# Interface edits in a minibinder against Alteromonas acyl-CoA thioesterase

Target, an Alteromonas acyl-CoA thioesterase (possibly one domain of it): MAHPTTTFRFLAEPTDVNFGGNVHGGIVMKWIDQAAYACAAQWSKCYCVTVSANGIRFIKPIKVGQLVEITACLVHTGASSMHIYVVVKSGDATANTTSVANRCFITFMAVDCDGKPVHVPSYVPEDEQHMQLELVAMHAKDFAKQLDSDFTENIGVH

Starting binder, 64 residues: MSRYFKKGRKTFFFINKDGEVFHVIKYKSERESFADVFNKAFNQALDKFLDLDDEEFEVVVVDD

Modelled complex:
């Protein structure tokens, strides 16, 4: 059985960069959002809105001309929500290897034409690896909630 | 492609490799994609932290 996954591959272009030839972090997030949306929309067969993003990890810069591979996979569902794990790999297009440049957990909600939540098919992990990814997604969500709580209580006042 | 980030207040936590929050940004999202909102927050962080693009860091985005 195939795991619900979407993969994009392309070269980083000169128009994607900031100073110094690195792809701008906002562009990386645009790629992530697009790949993750494709995955969520295919699963739910609905229009989806982005709810949150947790653990957006910037590991290394992506350079102009590098090969970029983006893999988005569904790792957890709620009633109307879909939690997508995204890995961005990059490397020299002439080399046989890529390495992780960015990773992210991003959450979508399926909605109808009035913006109201729509029920999605339940995802059940098929093996130990995907069970661990589901656990990590849930931990990332809990960490985000704790940060918000701590900030509000201790330093935020916002 | 997601057309919209869910409307409302968003908080962006920027976390260094040591696990410390070094920057927090709040934005009110209206009719913007997630990528657009993120780009605004990221540019604000870049203006303050010039070497951010070269560093390992994490961003956590929380919805109200």

The site has a strand edge at its center. Binder strand 3 pairs through its backbone with target A53, I56 and F58. Alongside it, binder helix 1 lays F34, F38 and F42 over a surface that includes target H24, G25 and M29. The binder's N-terminal loop follows the strand carrying target T50, and its sheet meets the helix bearing target F143, L147 and F151.

All structures and binding outcomes here are computational predictions, with no experimental measurement behind them. Each step edits the incumbent, the best design so far, and is judged against it. Residues belong to the binder unless marked as the target's.

## Helix 1 and the neighboring strands

Step 1 combines F34N, F42H and N43H and is computed to be strongly unfavorable. In the incumbent, F34 rests against target M29, D33, T50, A53 and I106, while F42 and N43 engage target H24. The variant cannot be placed reliably. Trading phenyl rings for smaller, polar groups plausibly removes needed hydrophobic surface, although no edit is isolated.

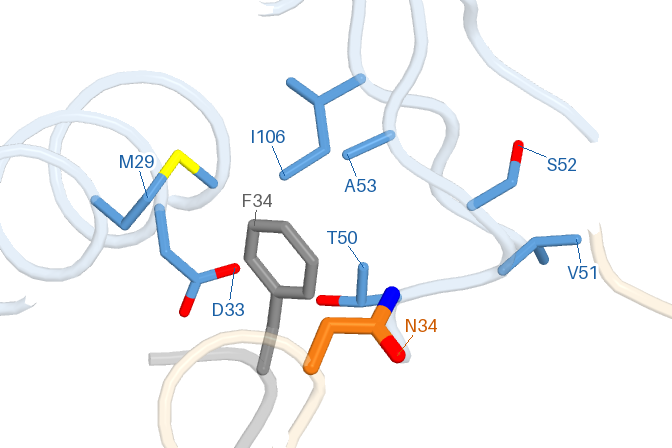
F34N near target M29, D33, T50 and I106, with the old side chain gray, the new one orange and target residues blue. In every panel, a dashed line is a polar contact in that particular model; the text goes by what most predictions agree on, which may be fewer bonds.

Step 2, with V24L, E58H and V59E, is also computed to be strongly unfavorable, and its binding mode is uncertain. V24 originally touches target F151, and E58 target G55 and R57. V59E is the likeliest cause, since it puts a carboxylate where valine lies against nonpolar target I56 and F58.

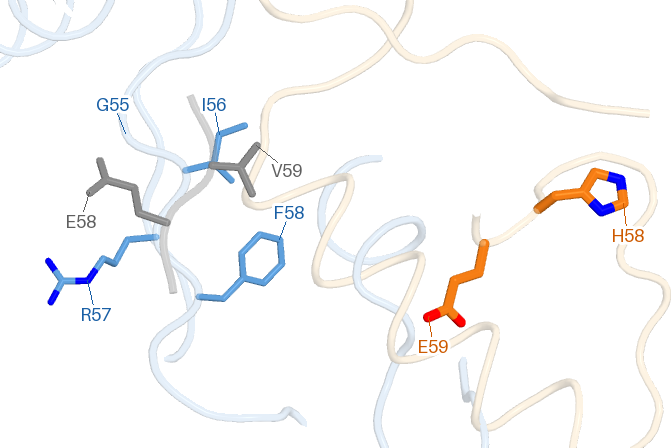
V59E and E58H, laid onto the earlier design's pose, beside target G55, I56, R57 and F58.

In step 3, I15V, F38L and F42I are computed to be unfavorable. Beforehand, I15 meets target F143, F38 spans target G25, G26, M29, I56 and F58, and F42 covers target H24 and G25. No dependable arrangement emerges afterward. Every replacement is hydrophobic but smaller, suggesting that volume or ring shape matters as well as nonpolar character.

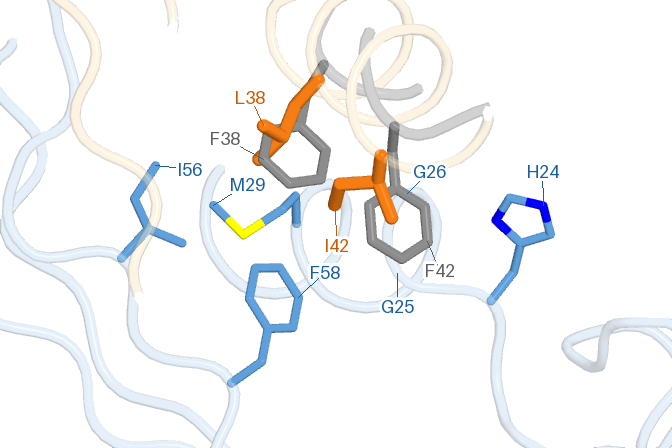
F38L and F42I with target H24, G25, M29, I56 and F58.

Step 4 introduces F13L, F38R and N39P, a set computed to be highly unfavorable. F13 starts against target L147, D148 and F151, and N39 hydrogen-bonds to target H24; the new contacts are unresolved. Arginine would bring charge into the nonpolar seat of F38, and proline, lacking a backbone NH, could distort helix 1.

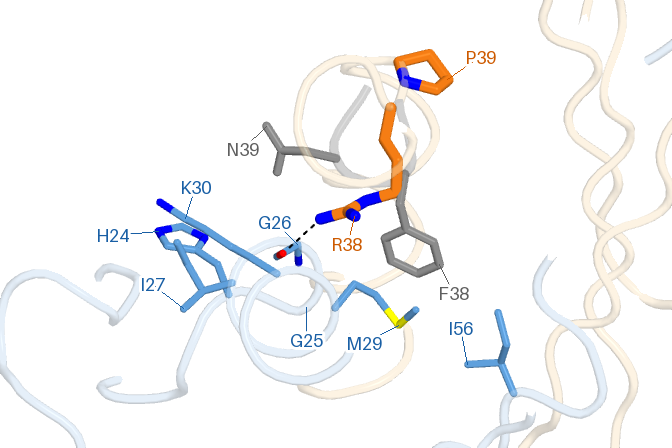
F38R and N39P near target H24, G26, M29 and I56.

## The N-terminal loop and the helix face

Step 5 pairs R3H with F42Y and is computed to be strongly favorable. Where R3 touches only target Y47, H3 also reaches target Y37 and hydrogen-bonds to target D33. Nearby, Y4 gains a backbone hydrogen bond to target Y47, and K6 meets target V51 and M109. Y42 keeps the ring contact with target H24 and G25. A better seated loop is a reasonable explanation, though the edits are not tested separately. Both carry forward.

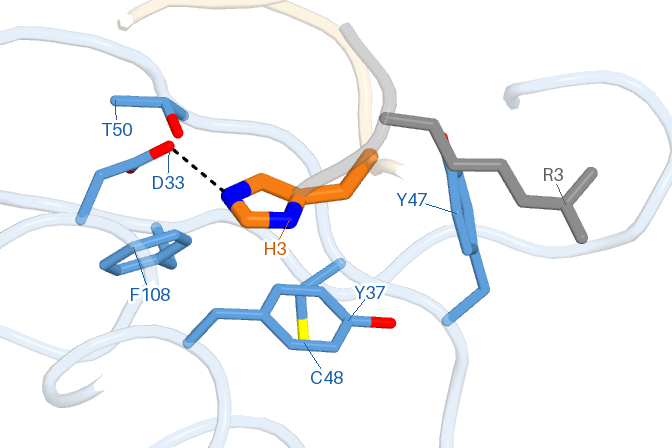
R3H among target D33, Y37, Y47 and T50.

For step 6, F5I, F34Y and N43F are computed to be strongly unfavorable. The incumbent has F5 against target T50 and N43 bonded to target H24, whereas the variant finds no trustworthy placement. Phenylalanine cannot supply the asparagine's hydrogen bond, and a hydroxyl at position 34 may fit poorly near target M29 and I106.

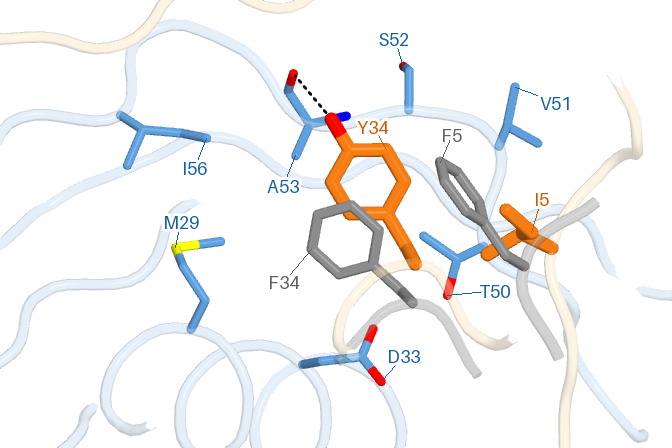
F34Y and F5I with target M29, D33, T50 and V51.

Step 7 makes V24M, A35R and D54Y, and the result is computed to be unfavorable. M24 still meets target F151, and Y54 lies against target N22, which D54 only grazes. R35, however, brings a positive charge close to target K30, where alanine makes a neutral contact. That repulsion may outweigh any added packing.

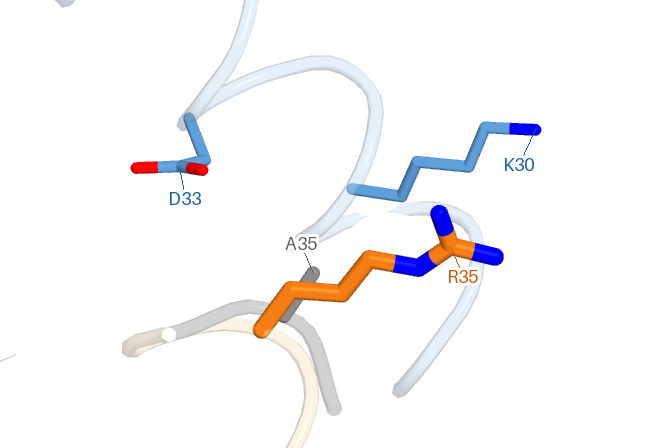
A35R beside target K30 and D33.

## The paired strands and their surroundings

Y4I and E56D, in step 8, are computed to be strongly unfavorable. I4 retains the backbone bonds to target Y47 and T50. D56 keeps the salt bridge with target R57 but no longer reaches target I59, and D63 loses touch with target V51. These modest changes do not readily explain so large a setback.

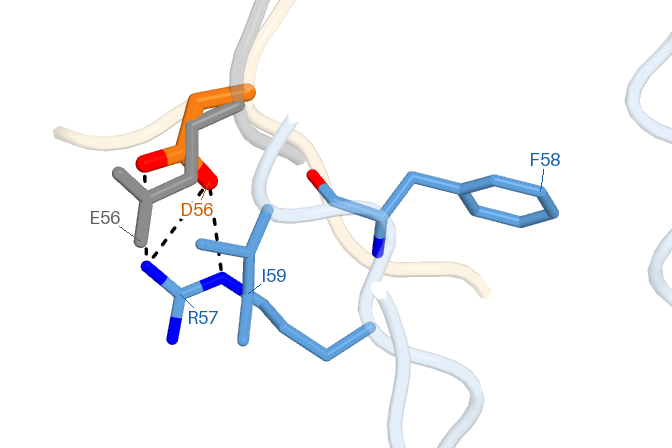
E56D with target R57, F58 and I59.

Step 9 brings Y4K, V24I and E58K, again computed to be strongly unfavorable. Positions 4 and 24 preserve their contacts. E58 lies against target G55 and R57, while K58 touches target G55 and F143 and places its charge near the arginine. Repulsion is a plausible contributor, with the other edits' shares unknown.

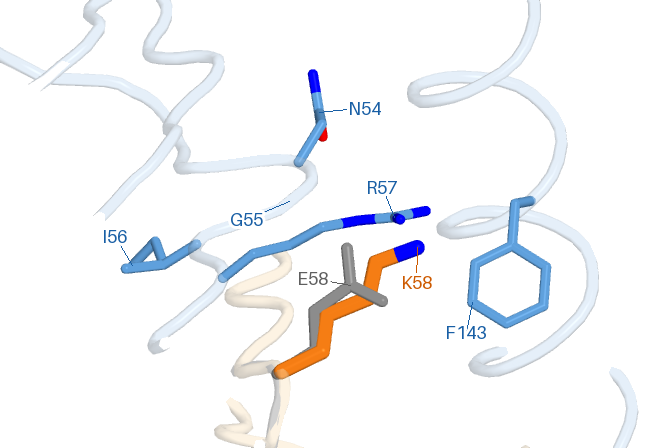
E58K near target G55, R57 and F143.

In step 10, the pair F34M and F38Y is computed to be highly unfavorable. M34 exchanges target I106 for target A53, and Y38 adds target G25 to the existing contacts. Meanwhile Y4 loses its bond to target Y47, and K6 leaves target V51 and M109. A flexible methionine and an added hydroxyl may suit this surface less well than plain phenyl rings, despite similar neighbors.

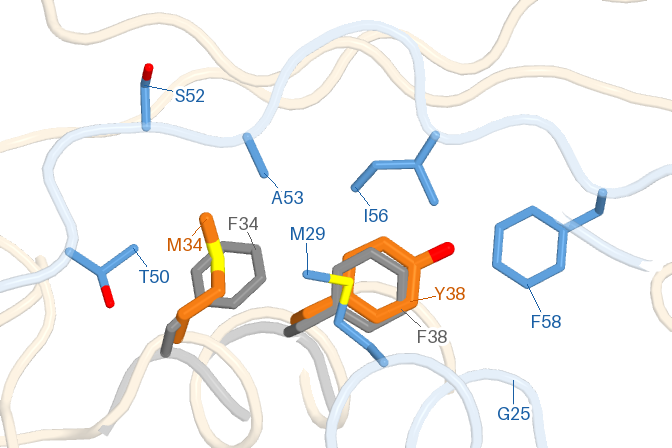
F34M and F38Y against target G25, M29, T50, A53 and F58.

Step 11, K6Q with A35E, is computed to be unfavorable. Q6 keeps the backbone pairing with target T50 and contact with target V51, but loses target M109. E35 touches target K30, as alanine does, without forming a salt bridge. Variants with either charge at position 35 have now fared worse, so small size may matter more there than charge.

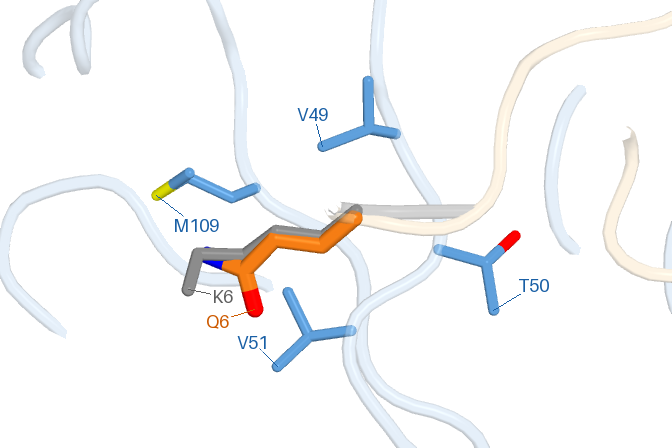
K6Q alongside target V49, T50, V51 and M109.

The edits of step 12, N43V and D63N, are computed to be strongly unfavorable. N43 bonds to target H24 and D63 touches target V51 in the incumbent, but the variant's position is uncertain. Valine cannot make that side-chain bond and is a poor helix former. All three variants replacing N43 lack a reliable placement, which suggests a role for the asparagine, though each carries other edits.

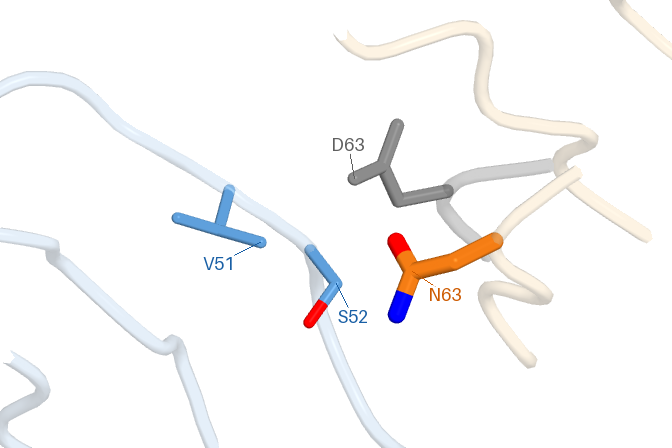
D63N, laid onto the earlier design's pose, near target V51 and S52.

## The sheet face and flanking loops

Step 13 combines F13Y, H23D and V61I and is computed to be favorable. Y13 preserves the ring's contacts with target L147, D148 and F151 and adds a hydrogen bond to the aspartate. I61 gives up valine's backbone bond and contact with target A53 and instead meets target I56. Position 23 has no persistent contact in either form, while D53 gains a bond to the backbone of target G25. The hydroxyl and the repacking could both contribute, and all three edits enter the incumbent.

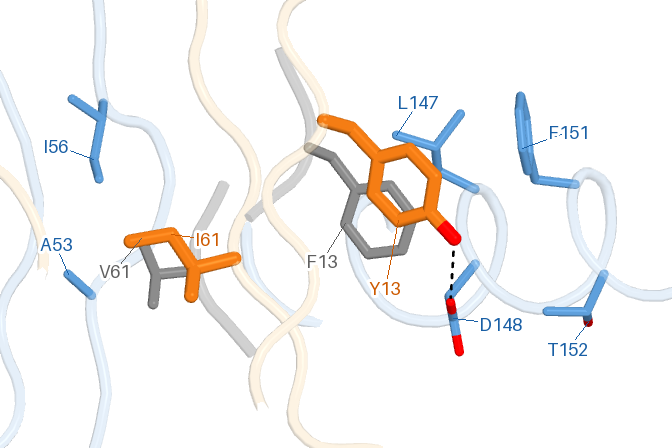
F13Y and V61I with target A53, I56, L147, D148 and F151.

K6P and Y27A follow in step 14 and are computed to be strongly unfavorable. P6 remains against target V51 but loses lysine's backbone bond to target T50. The bond between Y4 and target T50 also disappears, as does the packing of H3 against target D33. Y27 has no lasting target contact, so any cost of removing it may arise within the binder's fold. The two effects cannot be separated here.

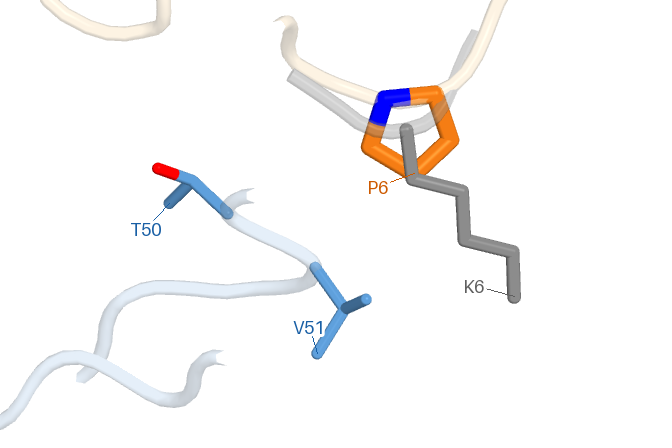
K6P next to target T50 and V51.

Step 15 applies N39R, L46N and F57D, together computed to be highly unfavorable. D57 keeps the backbone pairing with target F58 but loses the aromatic packing against it. R39 only brushes target G26 and I27, and N46 loses leucine's faint contact with target H24. The bonds from D53 to target G25 and from D54 to target N22 vanish, along with the salt bridge from E56 to target R57. F57 may therefore help to hold the preceding loop in place.

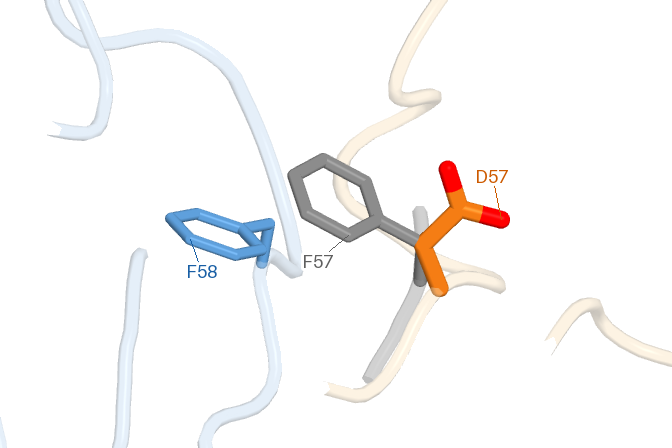
F57D beside target F58.

With Y4V and E58Q, step 16 is computed to be roughly neutral, and the incumbent stands. V4 retains the backbone pairing with target T50, losing the bond to target Y47 but touching target V49. Q58 lies against target R57 as glutamate does. Unless the edits offset each other, neither the ring at position 4 nor the negative charge at 58 appears essential.

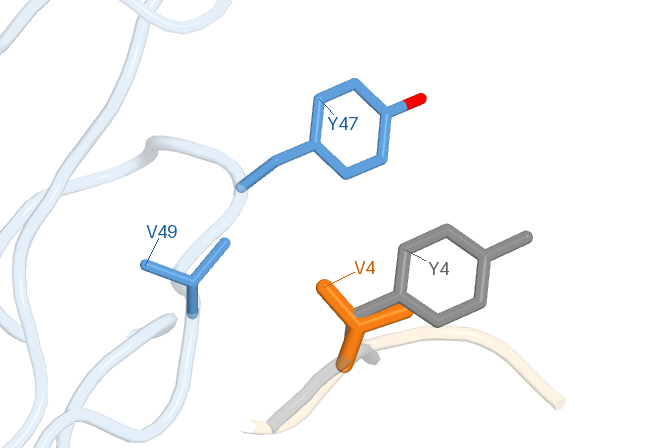
Y4V near target Y47 and V49.

Step 17, comprising N39Q, E56R and F57M, is computed to be unfavorable. Position 39 shifts its contact from target G26 to target H24, and M57 keeps both pairing and packing with target F58. R56 still touches target I59 but forfeits the salt bridge to target R57, and D53 loses its bonds to target N18 and G25. The charge reversal is a likely contributor.

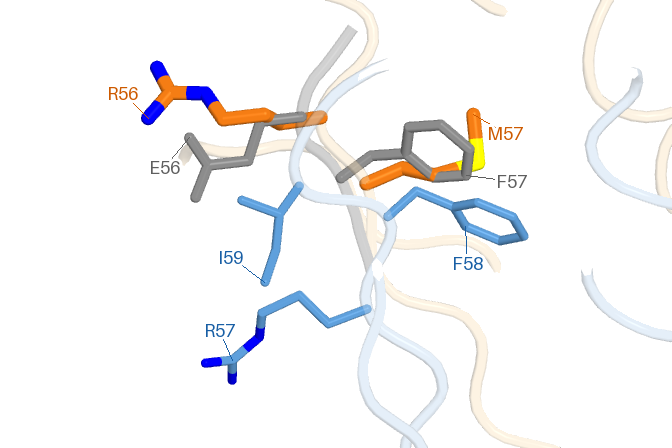
F57M and E56R with target R57, F58 and I59.

In step 18, V24M, F38Q and F57V are computed to be strongly unfavorable. Both phenylalanines meet target F58 in the incumbent, with F38 also against target M29 and I56, while V24 touches target F151. The variant has no well-defined binding mode. Replacing one ring with an amide and the other with a short side chain probably dismantles this hydrophobic cluster.

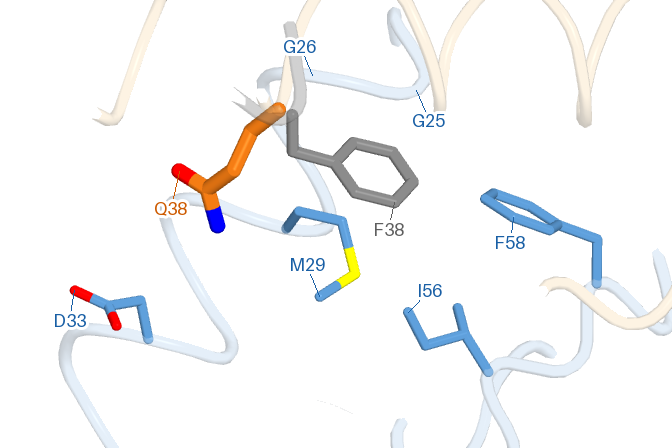
F38Q among target G25, G26, M29, I56 and F58.

Step 19 makes M1S, K6P and L50P, which are computed to be favorable and are retained. S1 lightly touches target D33, where M1 has no stable contact, and position 50 remains without a steady partner. P6 loses the backbone bond to target T50 and only grazes target V51. Y4 also loses its bond to target T50, and H3 its packing against target D33 and Y47. In the resulting complex, H3 and F5 pair with target T50 instead, suggesting that the loop slides by one residue. Because K6P also appears in step 14, its effect may depend on its partners, or Y27A may account for that earlier loss. P50 might stiffen its own loop, but no single edit can be credited.

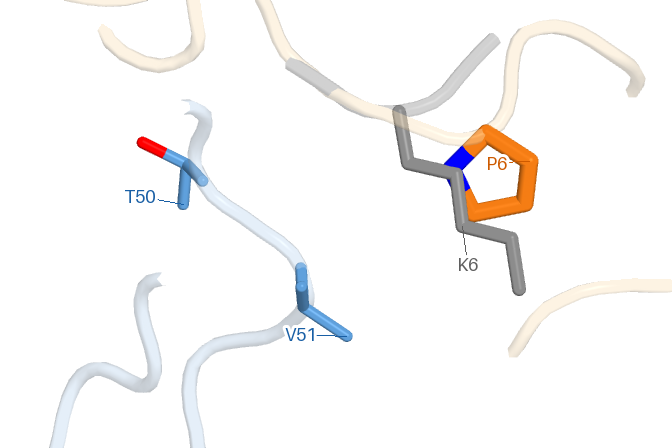
K6P with target T50 and V51.

## The assembled interface

The best design is that of step 19, computed to be strongly favorable relative to the start. It carries R3H and F42Y from step 5, F13Y, H23D and V61I from step 13, and M1S, K6P and L50P from step 19.

Its sequence: SSHYFPKGRKTFYFINKDGEVFDVIKYKSERESFADVFNKAYNQALDKFPDLDDEEFEVVIVDD

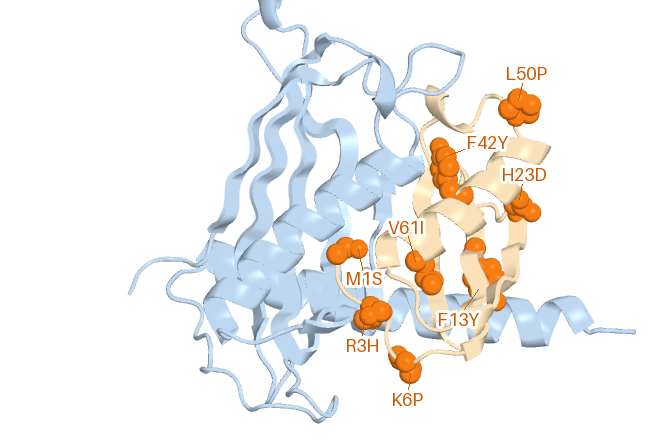
The whole final complex, with the target pale blue, the binder pale orange and side chains that differ from the start shown as orange spheres.

Since every step changes several residues, preferences at single positions remain inferences. The predictions favor a hydrophobic center, with phenylalanines at binder positions 34, 38 and 57 and nonpolar side chains at 59 and 61 covering target M29, A53, I56 and F58. Backbone pairing holds strand 3 to target I56 and F58, and the N-terminal loop, with histidine at 3, to target T50. Tyrosine suits position 42, over target H24 and G25, and position 13, where it can bond to target D148. Aliphatic residues at 15, 24, 60 and 62 complete the face against the target's C-terminal helix.

Around this center, the predictions favor asparagine at 43 for target H24, aspartates at 53 and 54 for target N18 and N22, glutamate at 56 for target R57, and a small residue at 35. They disfavor variants that shrink the central phenylalanines or make them polar, put charge at 38 or 59, or place proline within helix 1. They likewise argue against positive side chains facing target K30 or R57.